User: The target is the ethanolamine utilization protein from Paraburkholderia.

Target sequence: MDSGAVSVHFDSGHLFLDLSDGESVEFPLGWFPVLQAATETERGHFAISLDRQQLYWPDLDEEMSISALLQSLPDRTRH

Starting antibody Fv, numbered sequentially along each chain: VH: QVQLQQSGPELVRPGVSVKISCKGSGYTFTKGHIHWVKQSHAESLEWIGVINPGKGKTNYNQKFKDKATMTVDISSSTAYLELARLTSEDSAIYYCARLAKGIGALGYWGQGTLVTVSS VL: DIVMTQTPKFLLVSAGDKVTITCKASQSSEGPVTWYQQKPGQSPKLLIYYDSVRAAGVPDRFTGSGYGTDFTFTISTVQAEDLAVYFCQQNNTNPWTFGGGTKVEIK

Here is the predicted structure of the unmutated complex.
Amino acid sequence: MDSGAVSVHFDSGHLFLDLSDGESVEFPLGWFPVLQAATETERGHFAISLDRQQLYWPDLDEEMSISALLQSLPDRTRH
Amino acid sequence: QVQLQQSGPELVRPGVSVKISCKGSGYTFTKGHIHWVKQSHAESLEWIGVINPGKGKTNYNQKFKDKATMTVDISSSTAYLELARLTSEDSAIYYCARLAKGIGALGYWGQGTLVTVSS
Amino acid sequence: DIVMTQTPKFLLVSAGDKVTITCKASQSSEGPVTWYQQKPGQSPKLLIYYDSVRAAGVPDRFTGSGYGTDFTFTISTVQAEDLAVYFCQQNNTNPWTFGGGTKVEIK
């Protein structure tokens, strides 16, 4: 039922989350201080859980809950 | 369990420097960024800055750039905050804190170190 | 710097009352806003992150909401153990800044 993560992309100031329902949402990098402080290479080394509800950055000892992020953005799910 | 243990209270004279310690345990010290926060009174919290122990990189609140110096000793898993040329305005409780994993907010706090600058 | 204007500064309430605290940012930081509780003699404790998400173990009576520059923290039915100073914080823009705090006392 719930959308899950398909991929993550970055630009100079934002994280872009692509979802299994075909939508994308964006967050300012400041939401993720560990990612913001990391290099581009480090941010790119992520894995997606089998249920698509968790993202992991093993090199940074960091993770991200998709449900927590989506809970925070009811109006930001629009393109 | 993540723990941050700070050094004890300091009573110092104006004009000297003080160095506060914060020992981290229960996590990989080099991967946990350490933040420092000043509490001048019950309703005043100020962010001093953050240090990345693994890379030694610091990012300061501009207000504290000439007052505070953040360092780490990886071998002892200890972060330090040095406060220079103390005045009465520097009397406060100083906290070390780190992010809770996956949350992006300060979820682990030391017990605080009281610094009292007496005349 | 983004100034977080937190109101009210002080609340004296009865157990069971609803507590509402607001925090206004001087400009939009695009979130997130974090809420902390500091009981007497203790370090701050994280309650709400990402504007509205409760940290683990935080009771349902604590809620956060808001968008843009206007953020609200609510205790639906305050309990005696909720006596504390509450702080909002923006943590998107350097320097991270806190609101001025709200002291909640229970009569």

Reply: Every structure and effect described here comes from a computer prediction, not a measurement.

User: What happens in the first round, with light Tyr50 to Asp?

Reply: The calculation strongly disfavors it. The tyrosine rests against target Trp31 and Leu69, and with aspartate the model finds no reliable binding arrangement. A small, charged group probably suits this hydrophobic patch poorly.

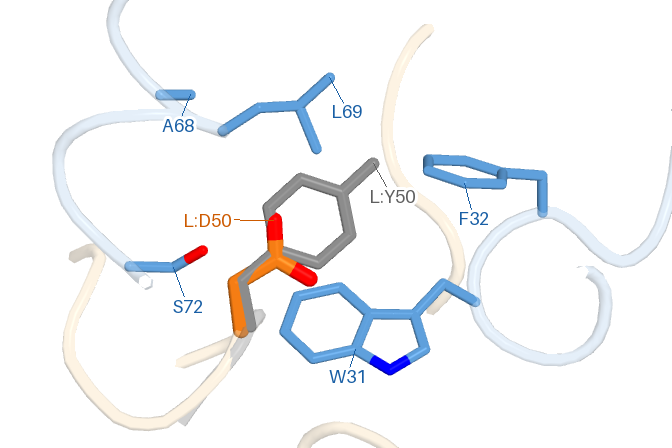
Light Tyr50 to Asp, overlaid on the earlier pose near target Trp31 and Leu69, with the old side chain gray, the new orange and the target blue. Throughout, dashed lines are the polar contacts of just the one model drawn; the text goes by what most predictions agree on, which may be fewer bonds.

User: And heavy Ile103 to Ser?

Reply: This is predicted to be beneficial, and it becomes the best design so far. Neither residue contacts the target consistently, so the effect may be indirect. Elsewhere, the backbone of light Ser52 gains a hydrogen bond to target Gln71.

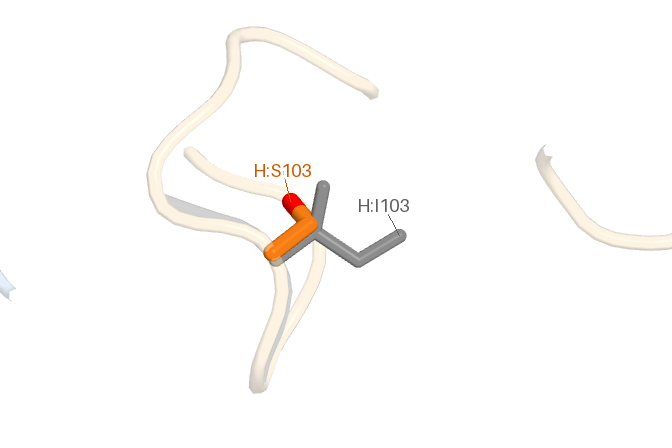
Heavy Ile103 to Ser, with no target residue near enough to draw.

User: Building on that, what about light Glu30 to Ser, Pro32 to Met and Ser52 to Ile?

Reply: The variant is much less likely to bind, by the model. Light Glu30 and Pro32 originally meet target Trp31, and light Ser52 bonds to target Gln71. No dependable pose remains, and no single substitution can be blamed.

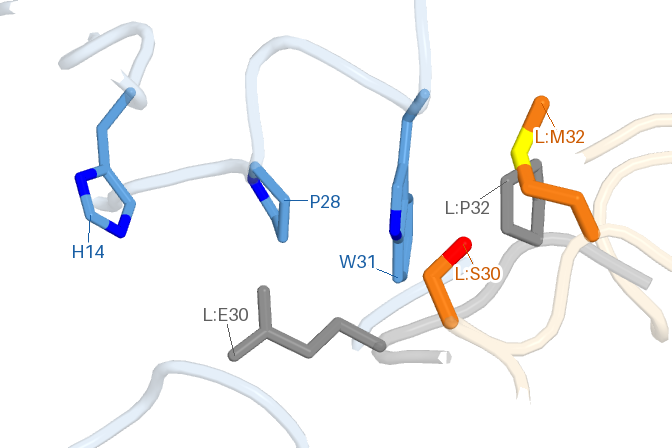
Light Glu30 to Ser and Pro32 to Met near target Pro28 and Trp31.

User: Heavy Lys101 to Gln, with light Glu30 to Asp and Asn92 to Tyr?

Reply: Together they are predicted to be very harmful. The pose shifts, heavy 101 loses its salt bridge to target Asp61, and light 30 lets go of target Pro28 and Trp31. Light 92 trades target Gly30 for Pro28.

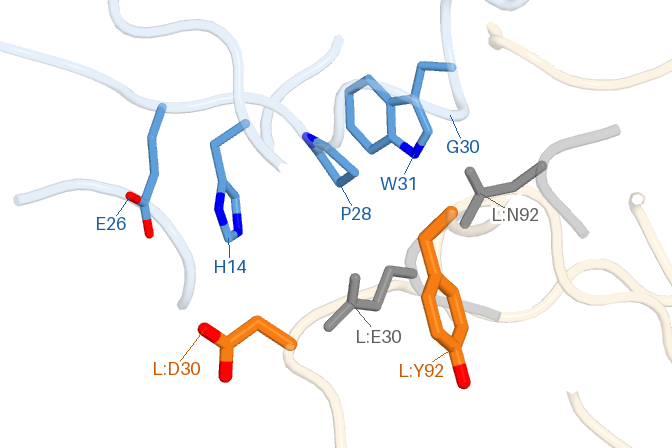
Light Asn92 to Tyr and Glu30 to Asp near target Pro28, Gly30 and Trp31.

User: Light Asp51 and Asn91, both to Tyr?

Reply: The calculation favors this pair, which is carried forward. The old residues hardly reach the target, whereas both tyrosines lie against target Trp31. Light Tyr91 also bonds to that residue's backbone and touches target Pro33. The rings plausibly cover this nonpolar surface better, though their individual shares are unknown.

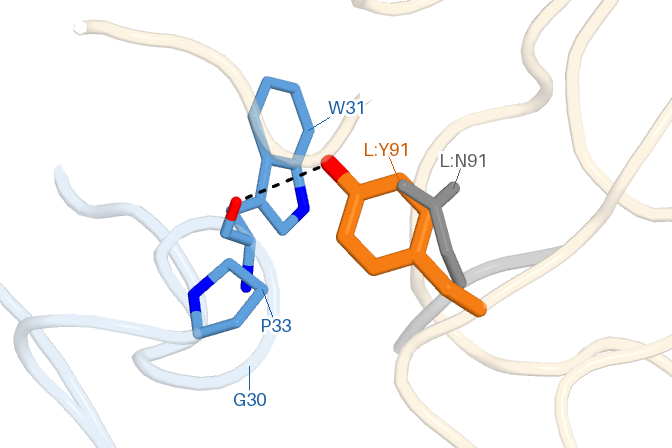
Light Asn91 to Tyr beside target Gly30, Trp31 and Pro33.

User: Heavy Gly102 to Arg, with light Pro32 and Tyr50 both to Trp?

Reply: A strongly deleterious effect is predicted. Heavy Gly102 makes backbone hydrogen bonds with target Glu62 and Glu63, and both light residues contact target Trp31. With three bulkier residues the model cannot place the antibody confidently, perhaps because of crowding.

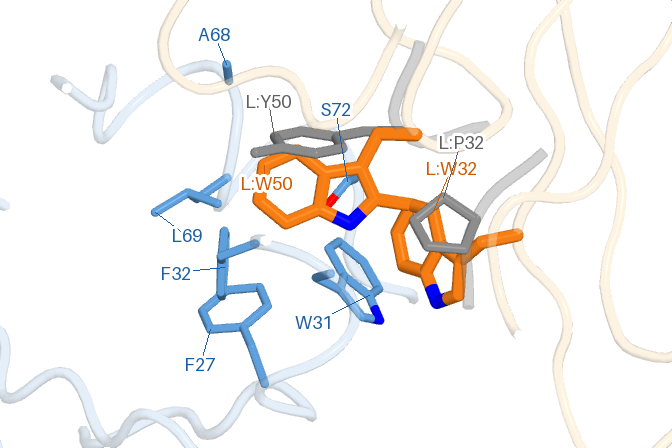
Light Tyr50 and Pro32 to Trp, overlaid on the earlier pose around target Trp31.

User: What about just heavy Gly102 to His?

Reply: By the model, binding becomes far less likely. Histidine keeps both backbone bonds and adds contact with target Met64, so the contacts do not explain the drop.

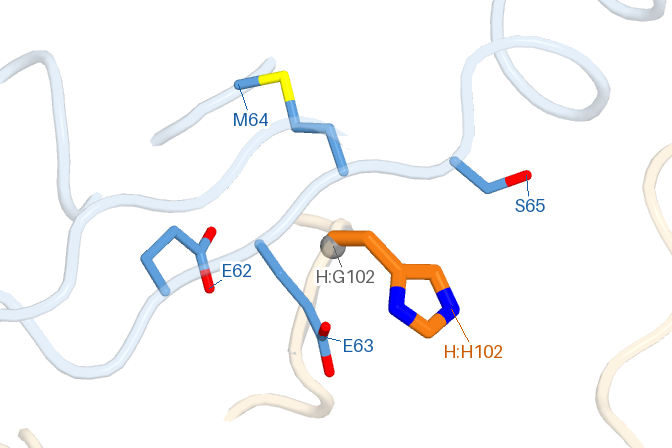
Heavy Gly102 to His beside target Glu62, Glu63 and Met64.

User: Light Ser52 to Asn, Asn92 to Tyr and Asn94 to Tyr?

Reply: These are predicted to be helpful, giving a new best design so far. Light Asn52 adds packing and a second hydrogen bond with target Gln71. Light Tyr92 extends its position's reach from target Gly30 to Pro28, while light 94 still makes no consistent contact. Heavy His33 and Lys55 also gain contacts, with target Val34 and Ala37 respectively. The credit belongs to the set.

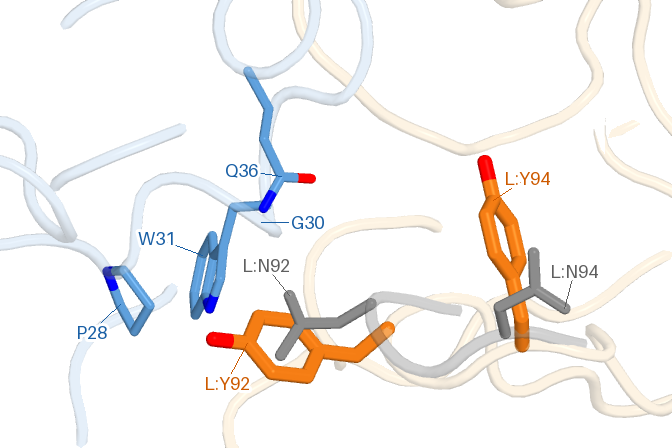
Light Asn92 and Asn94 to Tyr near target Pro28, Gly30 and Trp31.

User: From there, heavy Gly102 to Gln and light Val53 to Arg?

Reply: The pair is heavily disfavored by the calculation, and no trustworthy pose emerges. It alters both the glycine bonded to the target strand and the valine nestled against target Ala68 and Gln71, so either could be responsible.

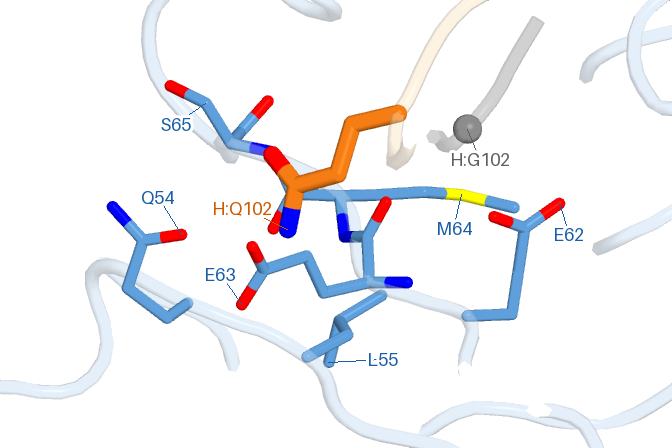
Heavy Gly102 to Gln, overlaid on the earlier pose near target Glu62 and Glu63.

User: Heavy Lys101 to Tyr, with light Tyr50 to Val and Trp96 to Ile?

Reply: The model rates this much less likely to bind and settles on no clear pose. The substitutions remove the charge paired with target Asp61 and two rings, one against target Trp31 and its neighbors, the other against target Pro33.

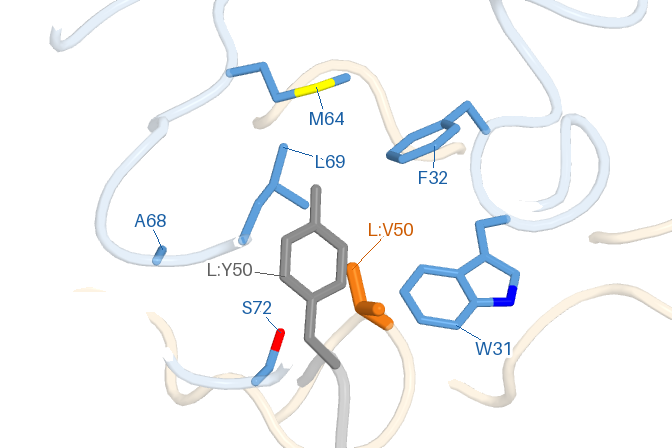
Light Tyr50 to Val near target Trp31, Phe32 and Leu69.

User: Heavy Leu99 to Val and light Tyr91 to Ile?

Reply: The prediction is strongly deleterious. Both original residues press against target Pro33, which their shorter replacements only graze. Light 91 also loses its hydrogen bond to the target Trp31 backbone. Hydrophobic character without reach seems insufficient.

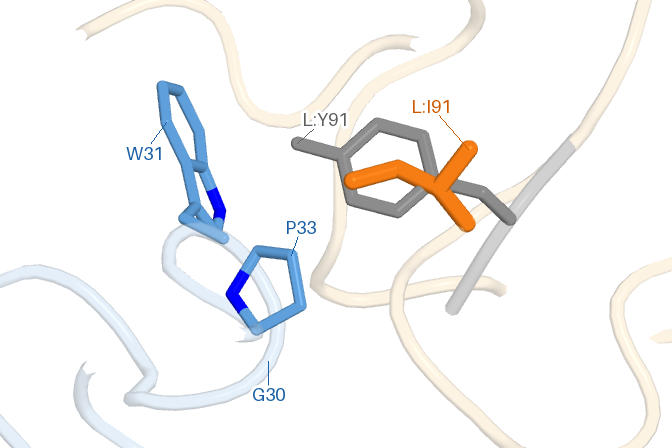
Light Tyr91 to Ile near target Gly30, Trp31 and Pro33.

User: Heavy Lys101 to Gln and light Glu30 to Asp, as a pair?

Reply: They are predicted to be harmful. Light Asp30 preserves the contacts with target Pro28 and Trp31, but neutral heavy Gln101 loses the salt bridge to target Asp61 and only brushes Glu63. That suggests the missing charge matters, although it is not isolated.

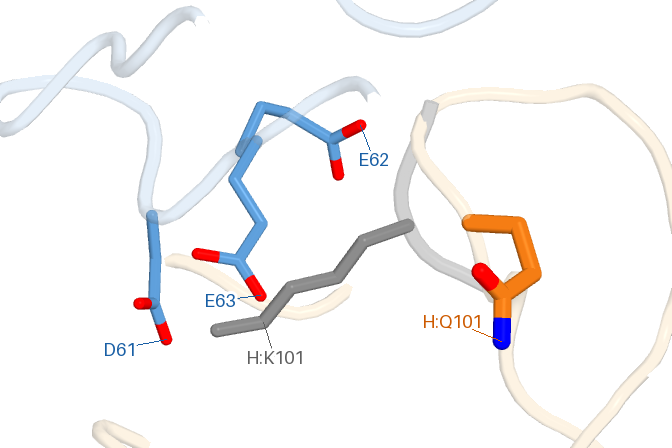
Heavy Lys101 to Gln beside target Asp61, Glu62 and Glu63.

User: Heavy Thr28 to Lys and light Tyr50 to Ile?

Reply: This design is less likely to bind, by the model. Heavy Lys28 gains a hydrogen bond to the target Pro58 backbone, but heavy Lys31 loses its own. Light Ile50 retains target Trp31, Ala68 and Ser72 while giving up Phe32 and Leu69, a possible cost of losing the ring.

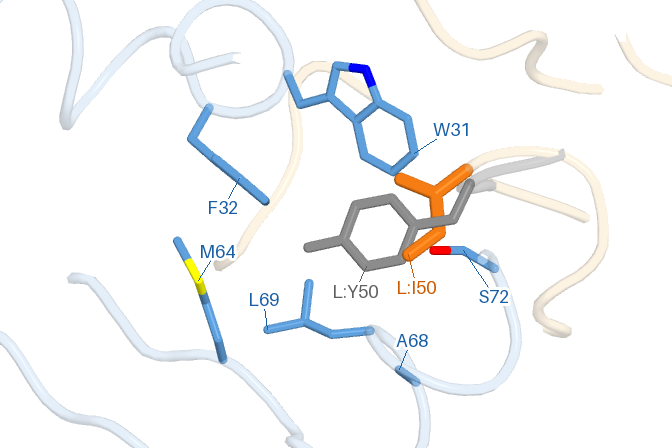
Light Tyr50 to Ile near target Trp31, Phe32 and Leu69.

User: Heavy Ser103 to Tyr?

Reply: The calculation disfavors it sharply. Serine skims target Trp31, Pro33 and Glu62, whereas tyrosine makes no lasting contact, and the contacts with target Pro28, Val34 and Ala37 lapse. Since serine also outperforms isoleucine in the model, this position may need a small residue.

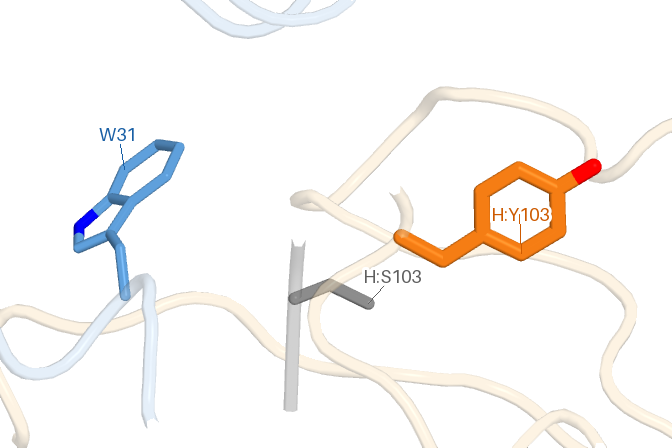
Heavy Ser103 to Tyr near target Trp31.

User: Heavy Leu99 to Phe and Gly104 to Ala, with light Tyr92 to Arg?

Reply: The combination is predicted to be very harmful, leaving no convincing pose. It enlarges two heavy residues beside target Pro33 and puts a charge where light Tyr92 covers target Pro28 and Gly30. These effects cannot be separated.

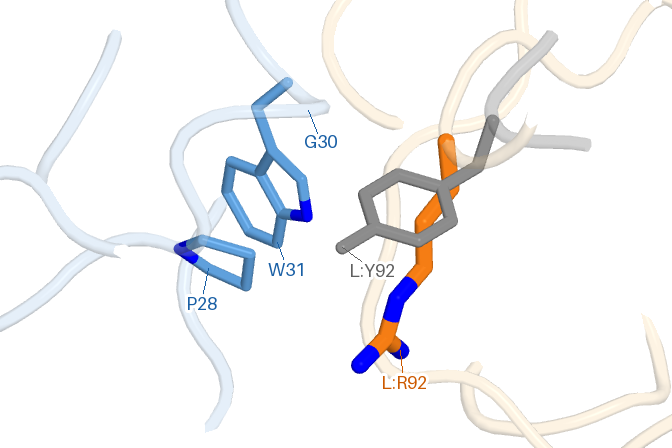
Light Tyr92 to Arg near target Pro28, Gly30 and Trp31.

User: Heavy Gly102 to Thr?

Reply: Binding is far less likely, by the model. Both backbone bonds to target Glu62 and Glu63 disappear. Given the histidine result, this loop may need glycine's compactness or conformational freedom.

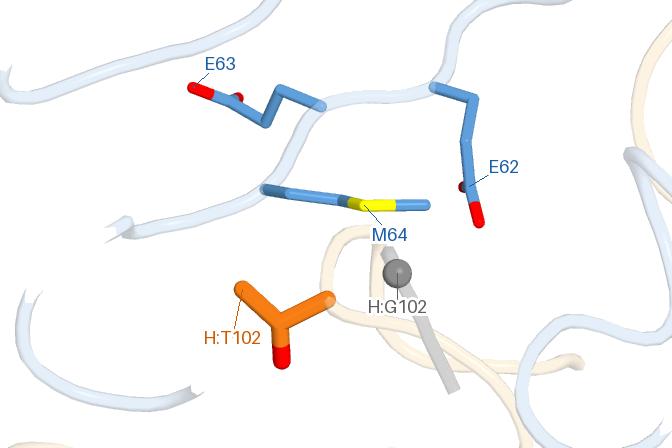
Heavy Gly102 to Thr beside target Glu62, Glu63 and Met64.

User: Heavy Lys55 to Ile, Ser103 to Tyr and Gly104 to Ile?

Reply: The set is predicted to be strongly deleterious, with no reliable pose. Isoleucine cannot reproduce the salt bridge from heavy Lys55 to target Glu42, and the other substitutions add bulk near target Trp31 and Pro33. Heavy Tyr103 is already disfavored alone, so the others' roles are uncertain.

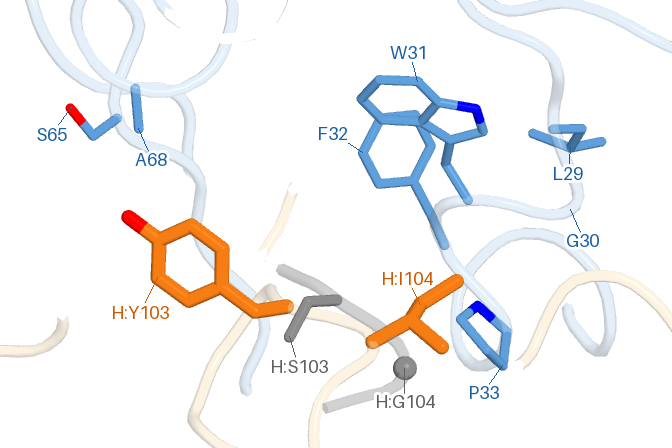
Heavy Gly104 to Ile and Ser103 to Tyr, overlaid on the earlier pose near target Trp31 and Pro33.

User: Light Tyr50 to Val by itself?

Reply: It is strongly disfavored by the calculation. Valine keeps target Trp31 and Ser72 but loses Phe32, Ala68 and Leu69, and heavy-chain contacts with target Pro33, Val34 and Ala37 fall away. The broad ring appears to help seat the whole antibody.

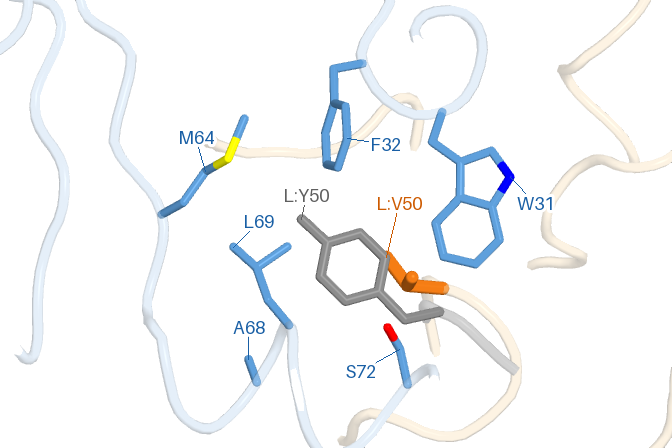
Light Tyr50 to Val near target Trp31, Phe32, Ala68 and Leu69.

User: Which design is best overall, and what does this target want?

Reply: The design from round eight is much more likely to bind than the starting one, by the model. It carries heavy Ile103 to Ser, light Ser52 to Asn, and tyrosines at light 51, 91, 92 and 94.

Final sequence: VH: QVQLQQSGPELVRPGVSVKISCKGSGYTFTKGHIHWVKQSHAESLEWIGVINPGKGKTNYNQKFKDKATMTVDISSSTAYLELARLTSEDSAIYYCARLAKGSGALGYWGQGTLVTVSS VL: DIVMTQTPKFLLVSAGDKVTITCKASQSSEGPVTWYQQKPGQSPKLLIYYYNVRAAGVPDRFTGSGYGTDFTFTISTVQAEDLAVYFCQQYYTYPWTFGGGTKVEIK

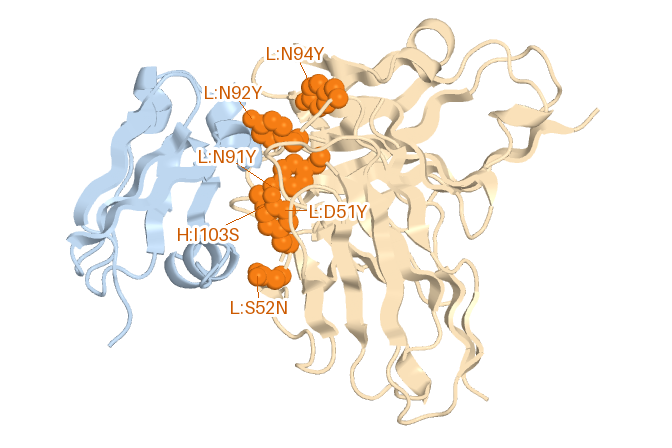
The final complex, with the target pale blue, the binder pale orange and changed side chains as orange spheres.

The predictions favor aromatic coverage around target Trp31 and Pro33, from light Tyr50, Tyr51, Tyr91, Tyr92 and Trp96, supported by heavy Leu99. Light Tyr50 has the clearest individual evidence. In the favored design, heavy Lys101 and Arg98 offer positive charge to target Asp61, heavy Lys55 pairs with target Glu42, and polar light Asn52 bonds to target Gln71.

The predictions also favor glycine at heavy 102, whose backbone meets target Glu62 and Glu63, and a small residue at heavy 103. They argue against adding bulk at those two positions or replacing the ring at light 50 with a small or acidic side chain. Less certainly, they disfavor removing the charge at heavy 101 or shortening the side chains against target Pro33.